The target is a DUF1659 domain-containing protein from Veillonellaceae, and the binder is a nanobody. Residue numbers simply count along each chain as shown.

Target sequence: MKGGDRMRTQQVSAKMKVIMNRDGKSRTFTMSKLRSGAEAANVYTAAKAVSALQKGDLAAVHMVVDTKIEA

Starting binder sequence: QVQLVESGGGLVQPGGRLRLSCAASGFTSSIFLMQWYRQSPGTERELVAAILIDFGYADYGDSVKGRFTISRDNAKTTVYLEMNSLKPEDTATYYCSAWADTREYWGRGTQVTVSS

A model of the two together, with the target as the first chain:
Amino acid sequence: MKGGDRMRTQQVSAKMKVIMNRDGKSRTFTMSKLRSGAEAANVYTAAKAVSALQKGDLAAVHMVVDTKIEA
Amino acid sequence: QVQLVESGGGLVQPGGRLRLSCAASGFTSSIFLMQWYRQSPGTERELVAAILIDFGYADYGDSVKGRFTISRDNAKTTVYLEMNSLKPEDTATYYCSAWADTREYWGRGTQVTVSS
Repeated sequence: MKGGDRMRTQQVSAKMKVIMNRDGKSRTFTMSKLRSGAEAANVYTAAKAVSALQKGDLAAVHMVVDTKIEA
Repeated sequence: QVQLVESGGGLVQPGGRLRLSCAASGFTSSIFLMQWYRQSPGTERELVAAILIDFGYADYGDSVKGRFTISRDNAKTTVYLEMNSLKPEDTATYYCSAWADTREYWGRGTQVTVSS
């Protein structure tokens, strides 16, 4: 209830970036429409599945969240 | 009791079709990822398809892309693998897995044999 009563945030969108090494090159796969509130462990597990299907070595996973700030 | 039960395997000729089902029951946490793996004798288990609930779409390994389709019953926790244009190389035991919470659950597998 405290702090933030005067300012609100609204998650507008979220996506996952899967960065993997394949054939000696860095590759990035971006997947839109990540649901609000997705847990990091679940996102990481999903990213591992993507890298396995793409036959790459997973290097990093980013959640990119666009948040609107309103008064 | 958590269970994953595969069905729909069988013997089919090259070029044929099969539909596998994986019925999930007893889960108390939401399933966020379901996968199909396969393994033939003398080989390592291969991930062939995944459906990513948080993204609302599916992805496939190169060896099956364009021939296999993974889908989910929207009302229930049943996942399907539609297999078209089957080849002898697709002969394997097919396993379903599901991730809920931080745990992965496995079915017992169903045999698919593609032979003349």

Every structure and every effect on binding described here was computed by a structure prediction model and its scoring of the interface; nothing was measured in a laboratory.

## Round 1: D54->L/Y57->L

With D54->L/Y57->L, predicted binding comes out weaker than for the current lead, which at this point is the starting binder. Both residues sit in CDR2, the second of the nanobody's three variable loops. The pair removes a negative charge at 54 and an aromatic ring with a hydroxyl at 57, leaving two greasy leucines. The model does not settle on a reliable docked arrangement before or after the change, so there are no trustworthy contacts to explain the drop. The starting binder remains the lead.

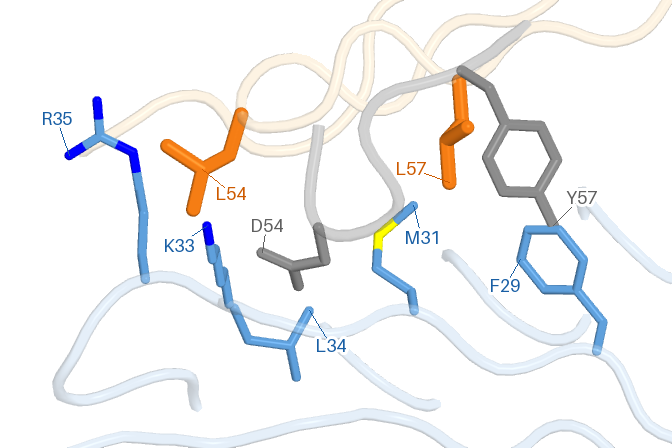
Close-up of D54->L/Y57->L, with the old side chains in gray, the new ones in orange and target residues F29, M31, K33, L34 and R35 in blue; the old binder is laid onto the new pose. Only one of the repeated predictions is pictured each time, with dashes for its possible hydrogen bonds; the text follows the consensus of the predictions, so the two can differ.

## Round 2: F55->L/D101->T

Predicted binding verdict, F55->L/D101->T in the binder: worsened. F55 is in CDR2 and D101 in CDR3. Leucine keeps position 55 hydrophobic but gives up the flat aromatic ring, while threonine swaps the acid at 101 for a small, neutral, polar group. Neither version docks with any certainty in the model, so the loss cannot be traced to a contact or assigned to one of the two replacements. The lead is unchanged.

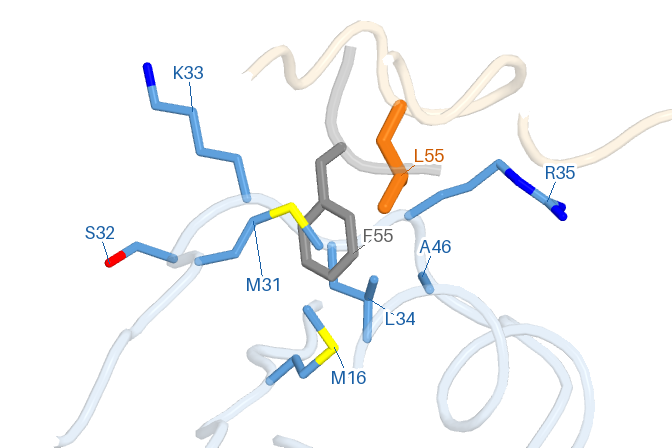
Close-up of F55->L, with target residues M16, M31, S32, K33, L34, R35 and A46.

## Round 3: F32->M/L52->R

Against the current lead, the F32->M/L52->R variant is predicted to lose on affinity. F32 belongs to CDR1 and L52 to CDR2. Methionine is still hydrophobic, though flexible and without a ring. Arginine is the more drastic swap, putting a long, positively charged chain where a greasy one had been. The docking is again unresolved on both sides of the comparison, and the contacts offer no reason for the result. The variant is set aside.

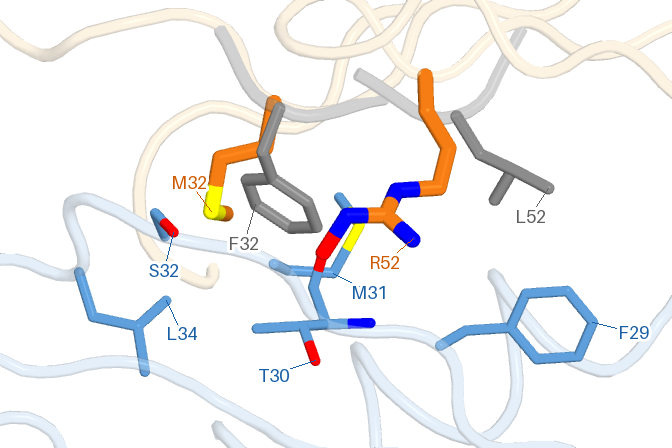
Close-up of F32->M/L52->R, with target residues F29, T30, M31, S32 and L34; the old binder is laid onto the new pose.

## Round 4: F32->S/F55->M

The binder is altered by F32->S/F55->M, and its modelled grip on the target is thereby loosened. This round touches two phenylalanines at once, one in CDR1 and one in CDR2. Serine is small and polar, so position 32 loses nearly all its hydrophobic surface; methionine at 55 keeps the greasiness but not the ring. Losing that much aromatic surface may be what hurts, but this is only an inference, since no dependable contacts are predicted for either version. The starting binder still leads.

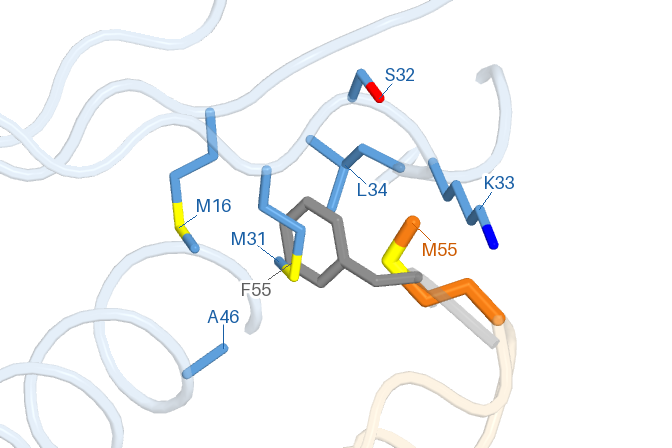
Close-up of F55->M, with target residues M16, M31, S32, K33, L34 and A46.

## Round 5: D54->S/Y57->S

In the D54->S/Y57->S variant, the interaction with the target is predicted to be weakened. These are the two CDR2 positions from the first round, now given short polar side chains instead of greasy ones. Serine removes the charge at 54 and the ring at 57. Without a settled docked arrangement, the model cannot show what either original residue was doing, so the cause stays open. The replacements are not carried forward.

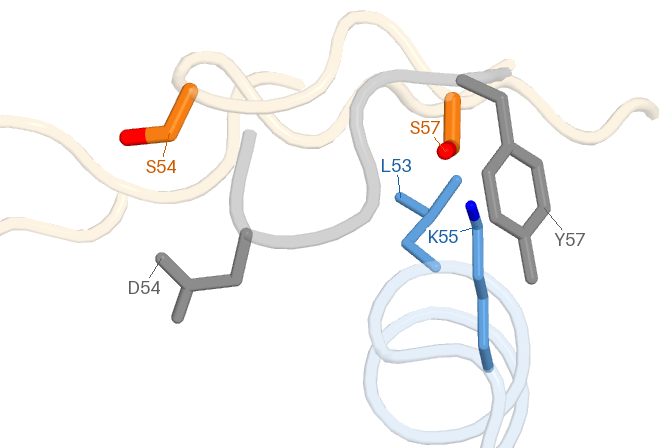
Close-up of D54->S/Y57->S, with target residues L53 and K55; the old binder is laid onto the new pose.

## Round 6: I53->L/D54->R

Applied to the current lead, I53->L/D54->R is predicted to disfavor binding. The two residues are neighbors in CDR2. I53->L is a mild change, one branched hydrophobic chain for another of the same size. D54->R is a full reversal of charge, from negative to positive. It is tempting to blame the arginine, but the pair was tested together and neither form has a docking clear enough to read contacts from. The lead stays as it was.

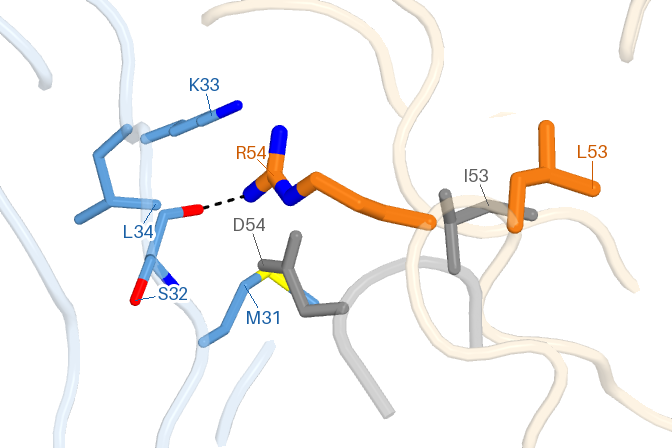
Close-up of I53->L/D54->R, with target residues M31, S32, K33 and L34; the old binder is laid onto the new pose.

## Round 7: F32->W/L52->F

With F32->W/L52->F, predicted binding comes out weaker than for the current lead. Here both positions, one in CDR1 and one in CDR2, receive larger aromatic side chains. Adding hydrophobic surface is a common way to seek affinity, but bulk helps only where there is room for it. Whether room is the problem here cannot be said, because the predicted docking remains uncertain throughout. The variant is dropped.

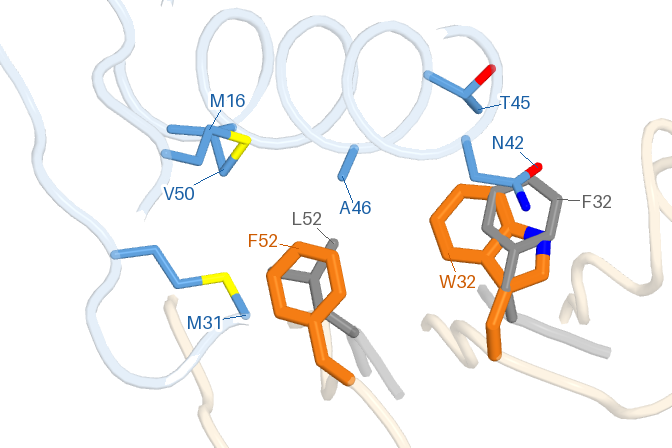
Close-up of F32->W/L52->F, with target residues M16, M31, N42, T45, A46 and V50.

## Round 8: F32->H/Y57->W

Predicted binding verdict, F32->H/Y57->W in the binder: worsened. Histidine keeps a ring at position 32 in CDR1, but a smaller and more polar one. Tryptophan at 57 in CDR2 is larger than tyrosine and lacks its hydroxyl. Both positions therefore stay aromatic, and the prediction still falls. No reliable contacts are available to say why, or which replacement matters more. The starting binder keeps its place.

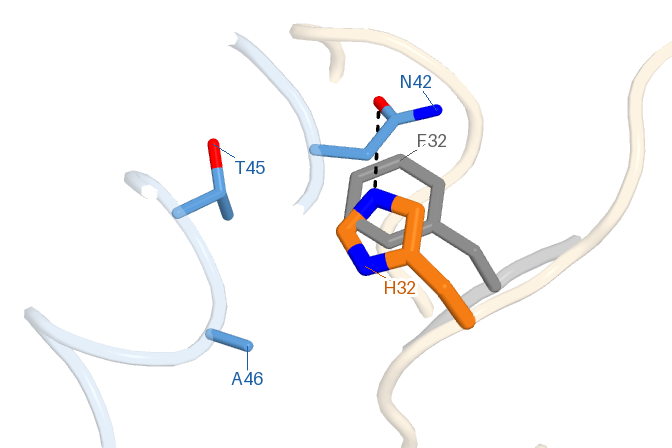
Close-up of F32->H, with target residues N42, T45 and A46.

## Round 9: D54->K/W99->N

Against the current lead, the D54->K/W99->N variant is predicted to tie on affinity. Lysine reverses the charge at 54 in CDR2, and asparagine replaces a large aromatic residue in CDR3 with a small polar one. Changes this sharp might be expected to shift the outcome, yet they do not. Since the model has no firm docking for either version, the tie may say little about what these positions do in a well-formed complex. With no gain, the lead does not change.

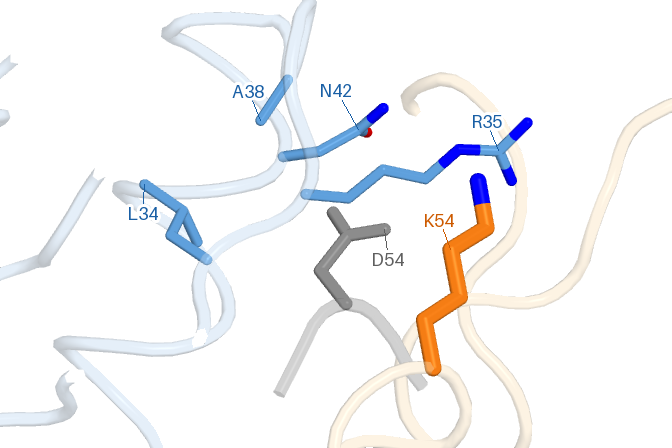
Close-up of D54->K, with target residues L34, R35, A38 and N42.

## Round 10: D54->L/T102->S

The binder is altered by D54->L/T102->S, and its predicted grip on the target is thereby tightened, by a large margin. The model now gives a confident docking. L54, in CDR2, rests against the target's L34, N42 and V43, and its backbone hydrogen-bonds with the backbone of the target's R35. S102, in CDR3, has no lasting contact. A likely reason is that an uncharged, greasy side chain suits the hydrophobic L34 and V43 better than an acid does. The contacts point to L54, but the pair was not separated, and D54->L scored worse when it came with Y57->L. Both replacements are carried forward.

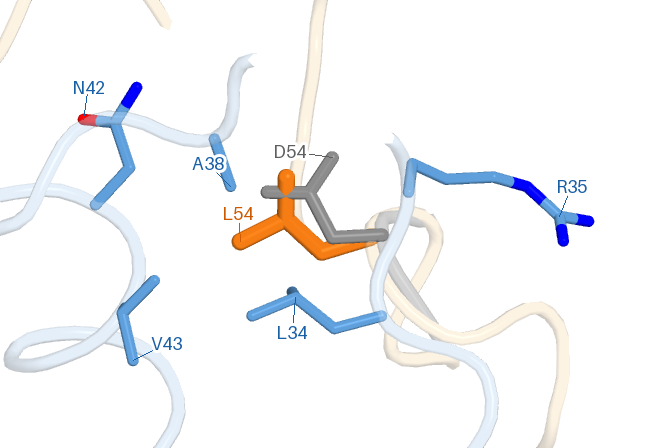
Close-up of D54->L, with target residues L34, R35, A38, N42 and V43.

## Round 11: A50->V/D59->L

In the A50->V/D59->L variant, the interaction with the target is predicted to be strengthened, again by a large margin. Both residues are in CDR2. A50 only grazes the target's L53, whereas V50 makes a proper contact with it. D59 touches L53 and hydrogen-bonds to the target's Q54; L59 gives up that bond but reaches both M31 and L53. The inference is that extra hydrophobic surface against L53 is worth more than the lost polar bond. Elsewhere, the binder's E46 gains a salt bridge with the target's K55, and the side chain of Y57 a hydrogen bond to the backbone of S32. Both replacements join the lead.

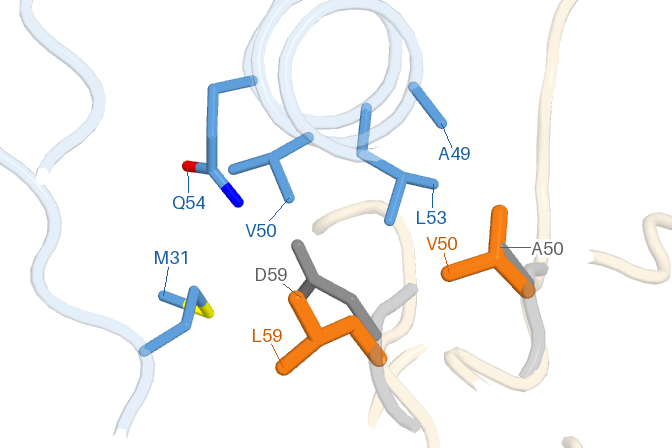
Close-up of A50->V/D59->L, with target residues M31, A49, V50, L53 and Q54.

## Round 12: F55->Y/Y57->K

Applied to the current lead, F55->Y/Y57->K is predicted to disfavor binding strongly. F55, in CDR2, lies against the target's M16, M31 and L34. Y55 keeps M31 and L34, loses M16, and adds contact with R35, including a side-chain hydrogen bond to that residue's backbone. K57 still touches M31 but loses the bond that Y57 made to the backbone of S32. The binder's L54 also loses its backbone bond with R35. These losses plausibly outweigh the new bond, though the two replacements cannot be judged separately. The lead stands.

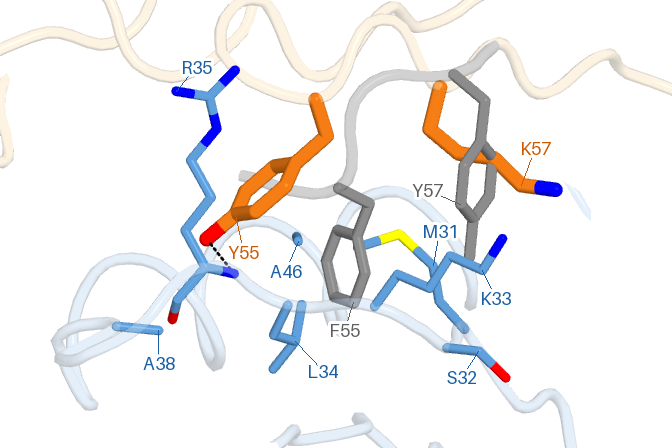
Close-up of F55->Y/Y57->K, with target residues M31, S32, K33, L34, R35, A38 and A46.

## Round 13: F55->L/Y57->Q

With F55->L/Y57->Q, predicted binding comes out about equal to the current lead. The contacts fit that result well. L55 touches the same three target residues as F55 did: M16, M31 and L34. Q57 keeps both the contact with M31 and the side-chain hydrogen bond to the backbone of S32. The likely lesson is that different side chains can serve when they preserve the same interactions. The salt bridge between the binder's E46 and the target's K55 disappears, while the binder's L52 gains contact with M31 and A46. The variant offers no advantage, so F55 and Y57 remain.

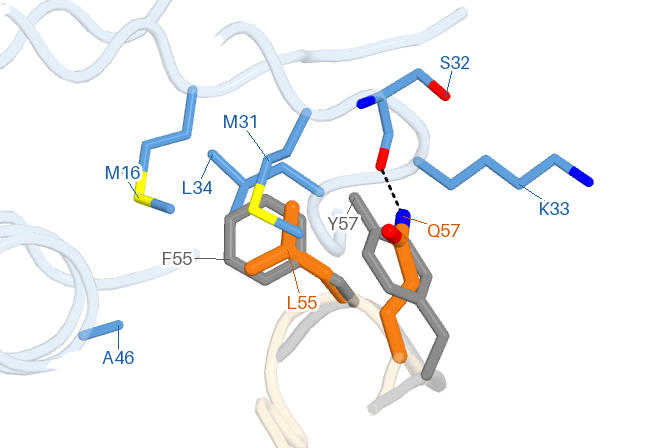
Close-up of F55->L/Y57->Q, with target residues M16, M31, S32, K33, L34 and A46.

## Round 14: F32->I/L54->R

Predicted binding verdict, F32->I/L54->R in the binder: much worsened. In the lead, F32 of CDR1 rests against the target's N42 and T45, while L54 of CDR2 contacts N42 and V43 and shares a backbone hydrogen bond with R35. With both changed, the confident docking is gone, and no new contacts can be read. One probable contributor is the positive charge of R54, placed where the lead has a greasy chain close to the target's own R35. The loss of the F32 ring may matter too. The lead is kept.

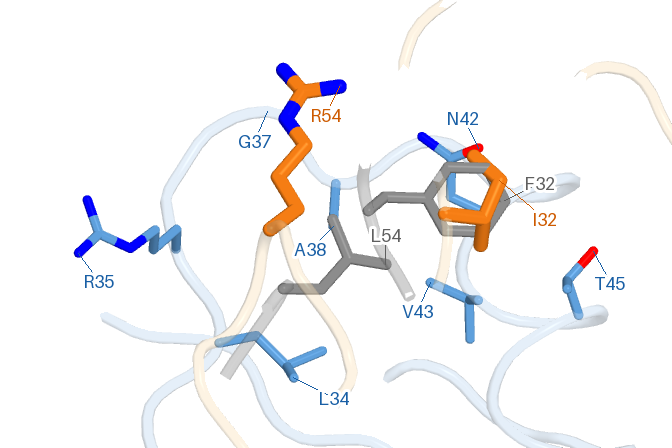
Close-up of F32->I/L54->R, with target residues L34, R35, G37, A38, N42, V43 and T45.

## Round 15: Q35->L/Y57->L

Against the current lead, the Q35->L/Y57->L variant is predicted to win on affinity. The contacts do not obviously explain it. Position 35, in CDR1, only grazes the target's A49 both before and after. Y57, in CDR2, contacts M31 and hydrogen-bonds to the backbone of S32; L57 keeps neither and has no lasting contact of its own. The one visible gain is that the binder's L54 now also touches L34. The prediction therefore improves despite a lost bond, for reasons the contacts leave unclear. Both leucines are carried forward.

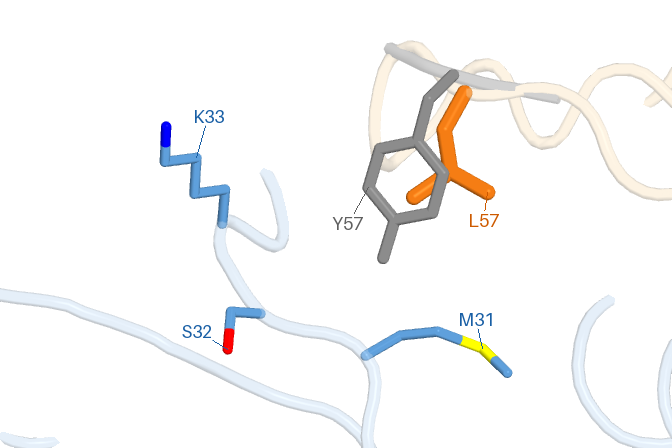
Close-up of Y57->L, with target residues M31, S32 and K33.

## Round 16: L54->A/F55->M

The binder is altered by L54->A/F55->M, and its predicted grip on the target is thereby loosened severely. L54 contacts L34, N42 and V43 of the target and pairs with the backbone of R35; F55 covers M16, M31 and L34. After the change, the model no longer finds a docking it trusts. Alanine is hydrophobic but short, so the probable cost is lost contact surface at 54, with the missing ring at 55 perhaps adding to it. The pair is rejected.

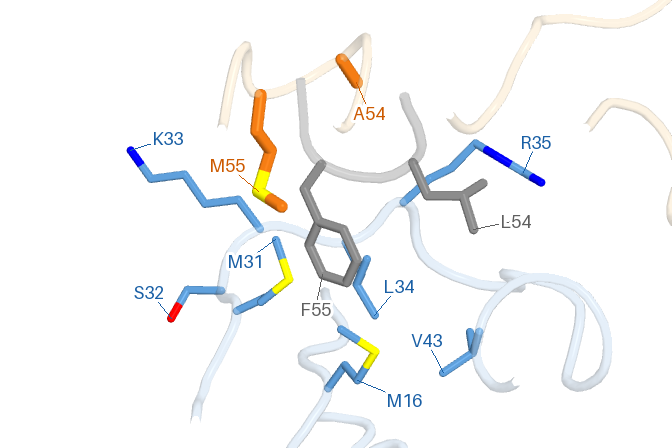
Close-up of L54->A/F55->M, with target residues M16, M31, S32, K33, L34, R35 and V43.

## Round 17: L35->I/I53->R

In the L35->I/I53->R variant, the interaction with the target is predicted to be weakened. I35 grazes the target's A49 just as L35 did, so little changes there. In CDR2, the backbone of I53 hydrogen-bonds to the target's R35; R53 loses that bond and only brushes the same residue. Two like charges facing each other is a reasonable explanation. The E46 salt bridge with K55 and the contact of L59 with L53 are also lost, despite small gains elsewhere. The lead is unchanged.

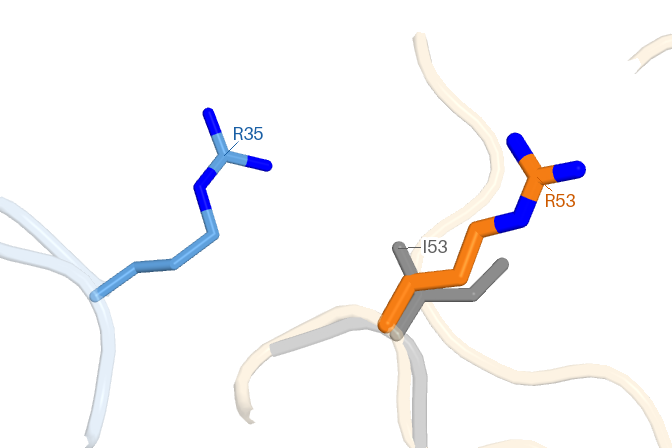
Close-up of I53->R, with target residue R35.

## Round 18: F32->L/I53->W

Applied to the current lead, F32->L/I53->W is predicted to disfavor binding strongly. F32 lies against the target's N42 and T45, and the backbone of I53 bonds to R35. With leucine in CDR1 and tryptophan in CDR2, no dependable docking survives. Leucine is hydrophobic like phenylalanine, so greasiness alone does not seem enough at 32, although the bulky W53 could equally be responsible. Neither replacement is kept.

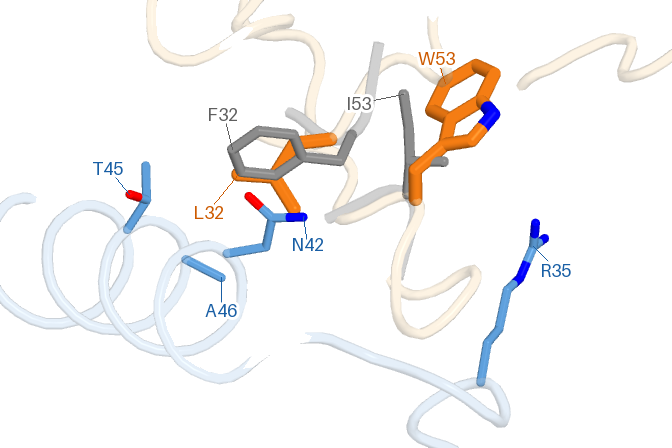
Close-up of F32->L/I53->W, with target residues R35, N42, T45 and A46.

## Round 19: V50->F/I53->Y

With V50->F/I53->Y, predicted binding comes out far weaker than for the current lead. Locally, nothing seems wrong: F50 touches the target's A49, V50 and L53, where V50 of the binder reached only L53, and Y53 keeps its backbone hydrogen bond to R35. The damage shows nearby. The binder's L33 loses T45 and A49, and L59 loses L53. The larger side chains may have displaced these neighbors, so a gain at one position is paid for at others. The lead from round 15 stands.

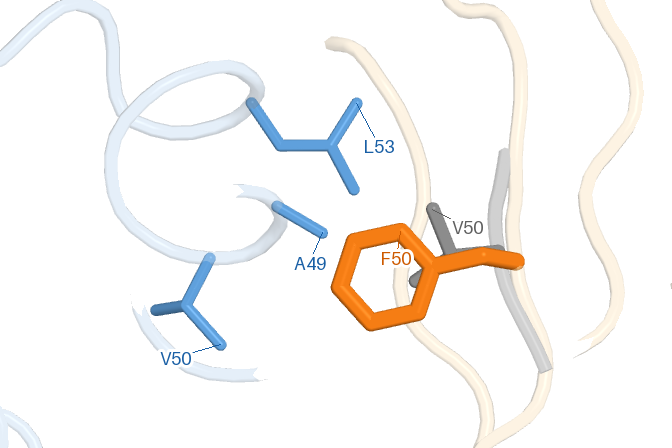
Close-up of V50->F, with target residues A49, V50 and L53.

## The final design

The best design overall is the round 15 variant, predicted to bind far better than the starting binder. It carries D54->L, T102->S, A50->V, D59->L, Q35->L and Y57->L.

Final binder sequence: QVQLVESGGGLVQPGGRLRLSCAASGFTSSIFLMLWYRQSPGTERELVAVILILFGLALYGDSVKGRFTISRDNAKTTVYLEMNSLKPEDTATYYCSAWADSREYWGRGTQVTVSS

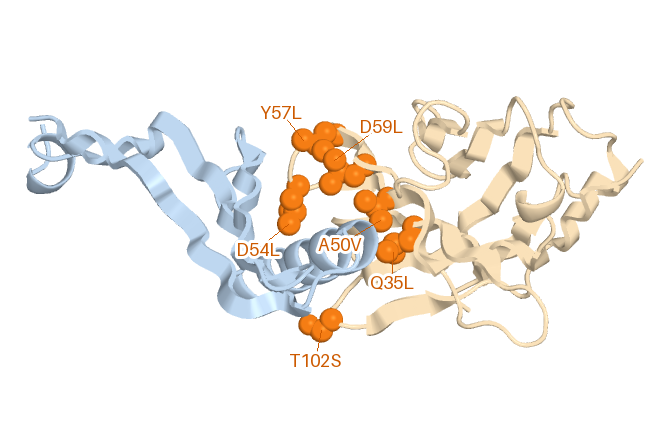
The whole final complex, with the target in pale blue, the binder in pale orange and the side chains that differ from the start as orange spheres.

## What this target wants from a binder

The predictions favor a largely hydrophobic CDR2 surface. Its center is position 54, where leucine meets the target's L34, N42 and V43. In the confidently docked lead, variants with arginine or alanine there fell sharply, though each had a partner. Beside it, position 55 wants a hydrophobic chain for M16, M31 and L34: phenylalanine serves, leucine matched it in one pairing, and tyrosine and methionine appeared only in losing pairs.

Positions 50 and 59 favor valine and leucine against the target's L53. More bulk at 50 is risky, as the phenylalanine variant lost contacts nearby. At 53, isoleucine is best left alone: leucine, arginine, tryptophan and tyrosine all came in losing pairs, and the backbone bond to R35 did not rescue the tyrosine version.

In CDR1, phenylalanine at 32 sits against N42 and T45, and every pair that replaced it lost. L33 reaches T45, A46 and A49 but was never replaced itself. In CDR3, W99 touches T45 in the final model; its only replacement was tried before the docking was clear.

Polar contacts look secondary. The E46 salt bridge with K55 vanished in one variant that held level, and the side-chain bond from Y57 was given up in the final design. Leucine at 57 lost in one pairing and won in another, a reminder that a replacement's value depends on its surroundings. What to avoid, above all, is positive charge near the target's R35, and side chains at 54 too short to cover the greasy patch.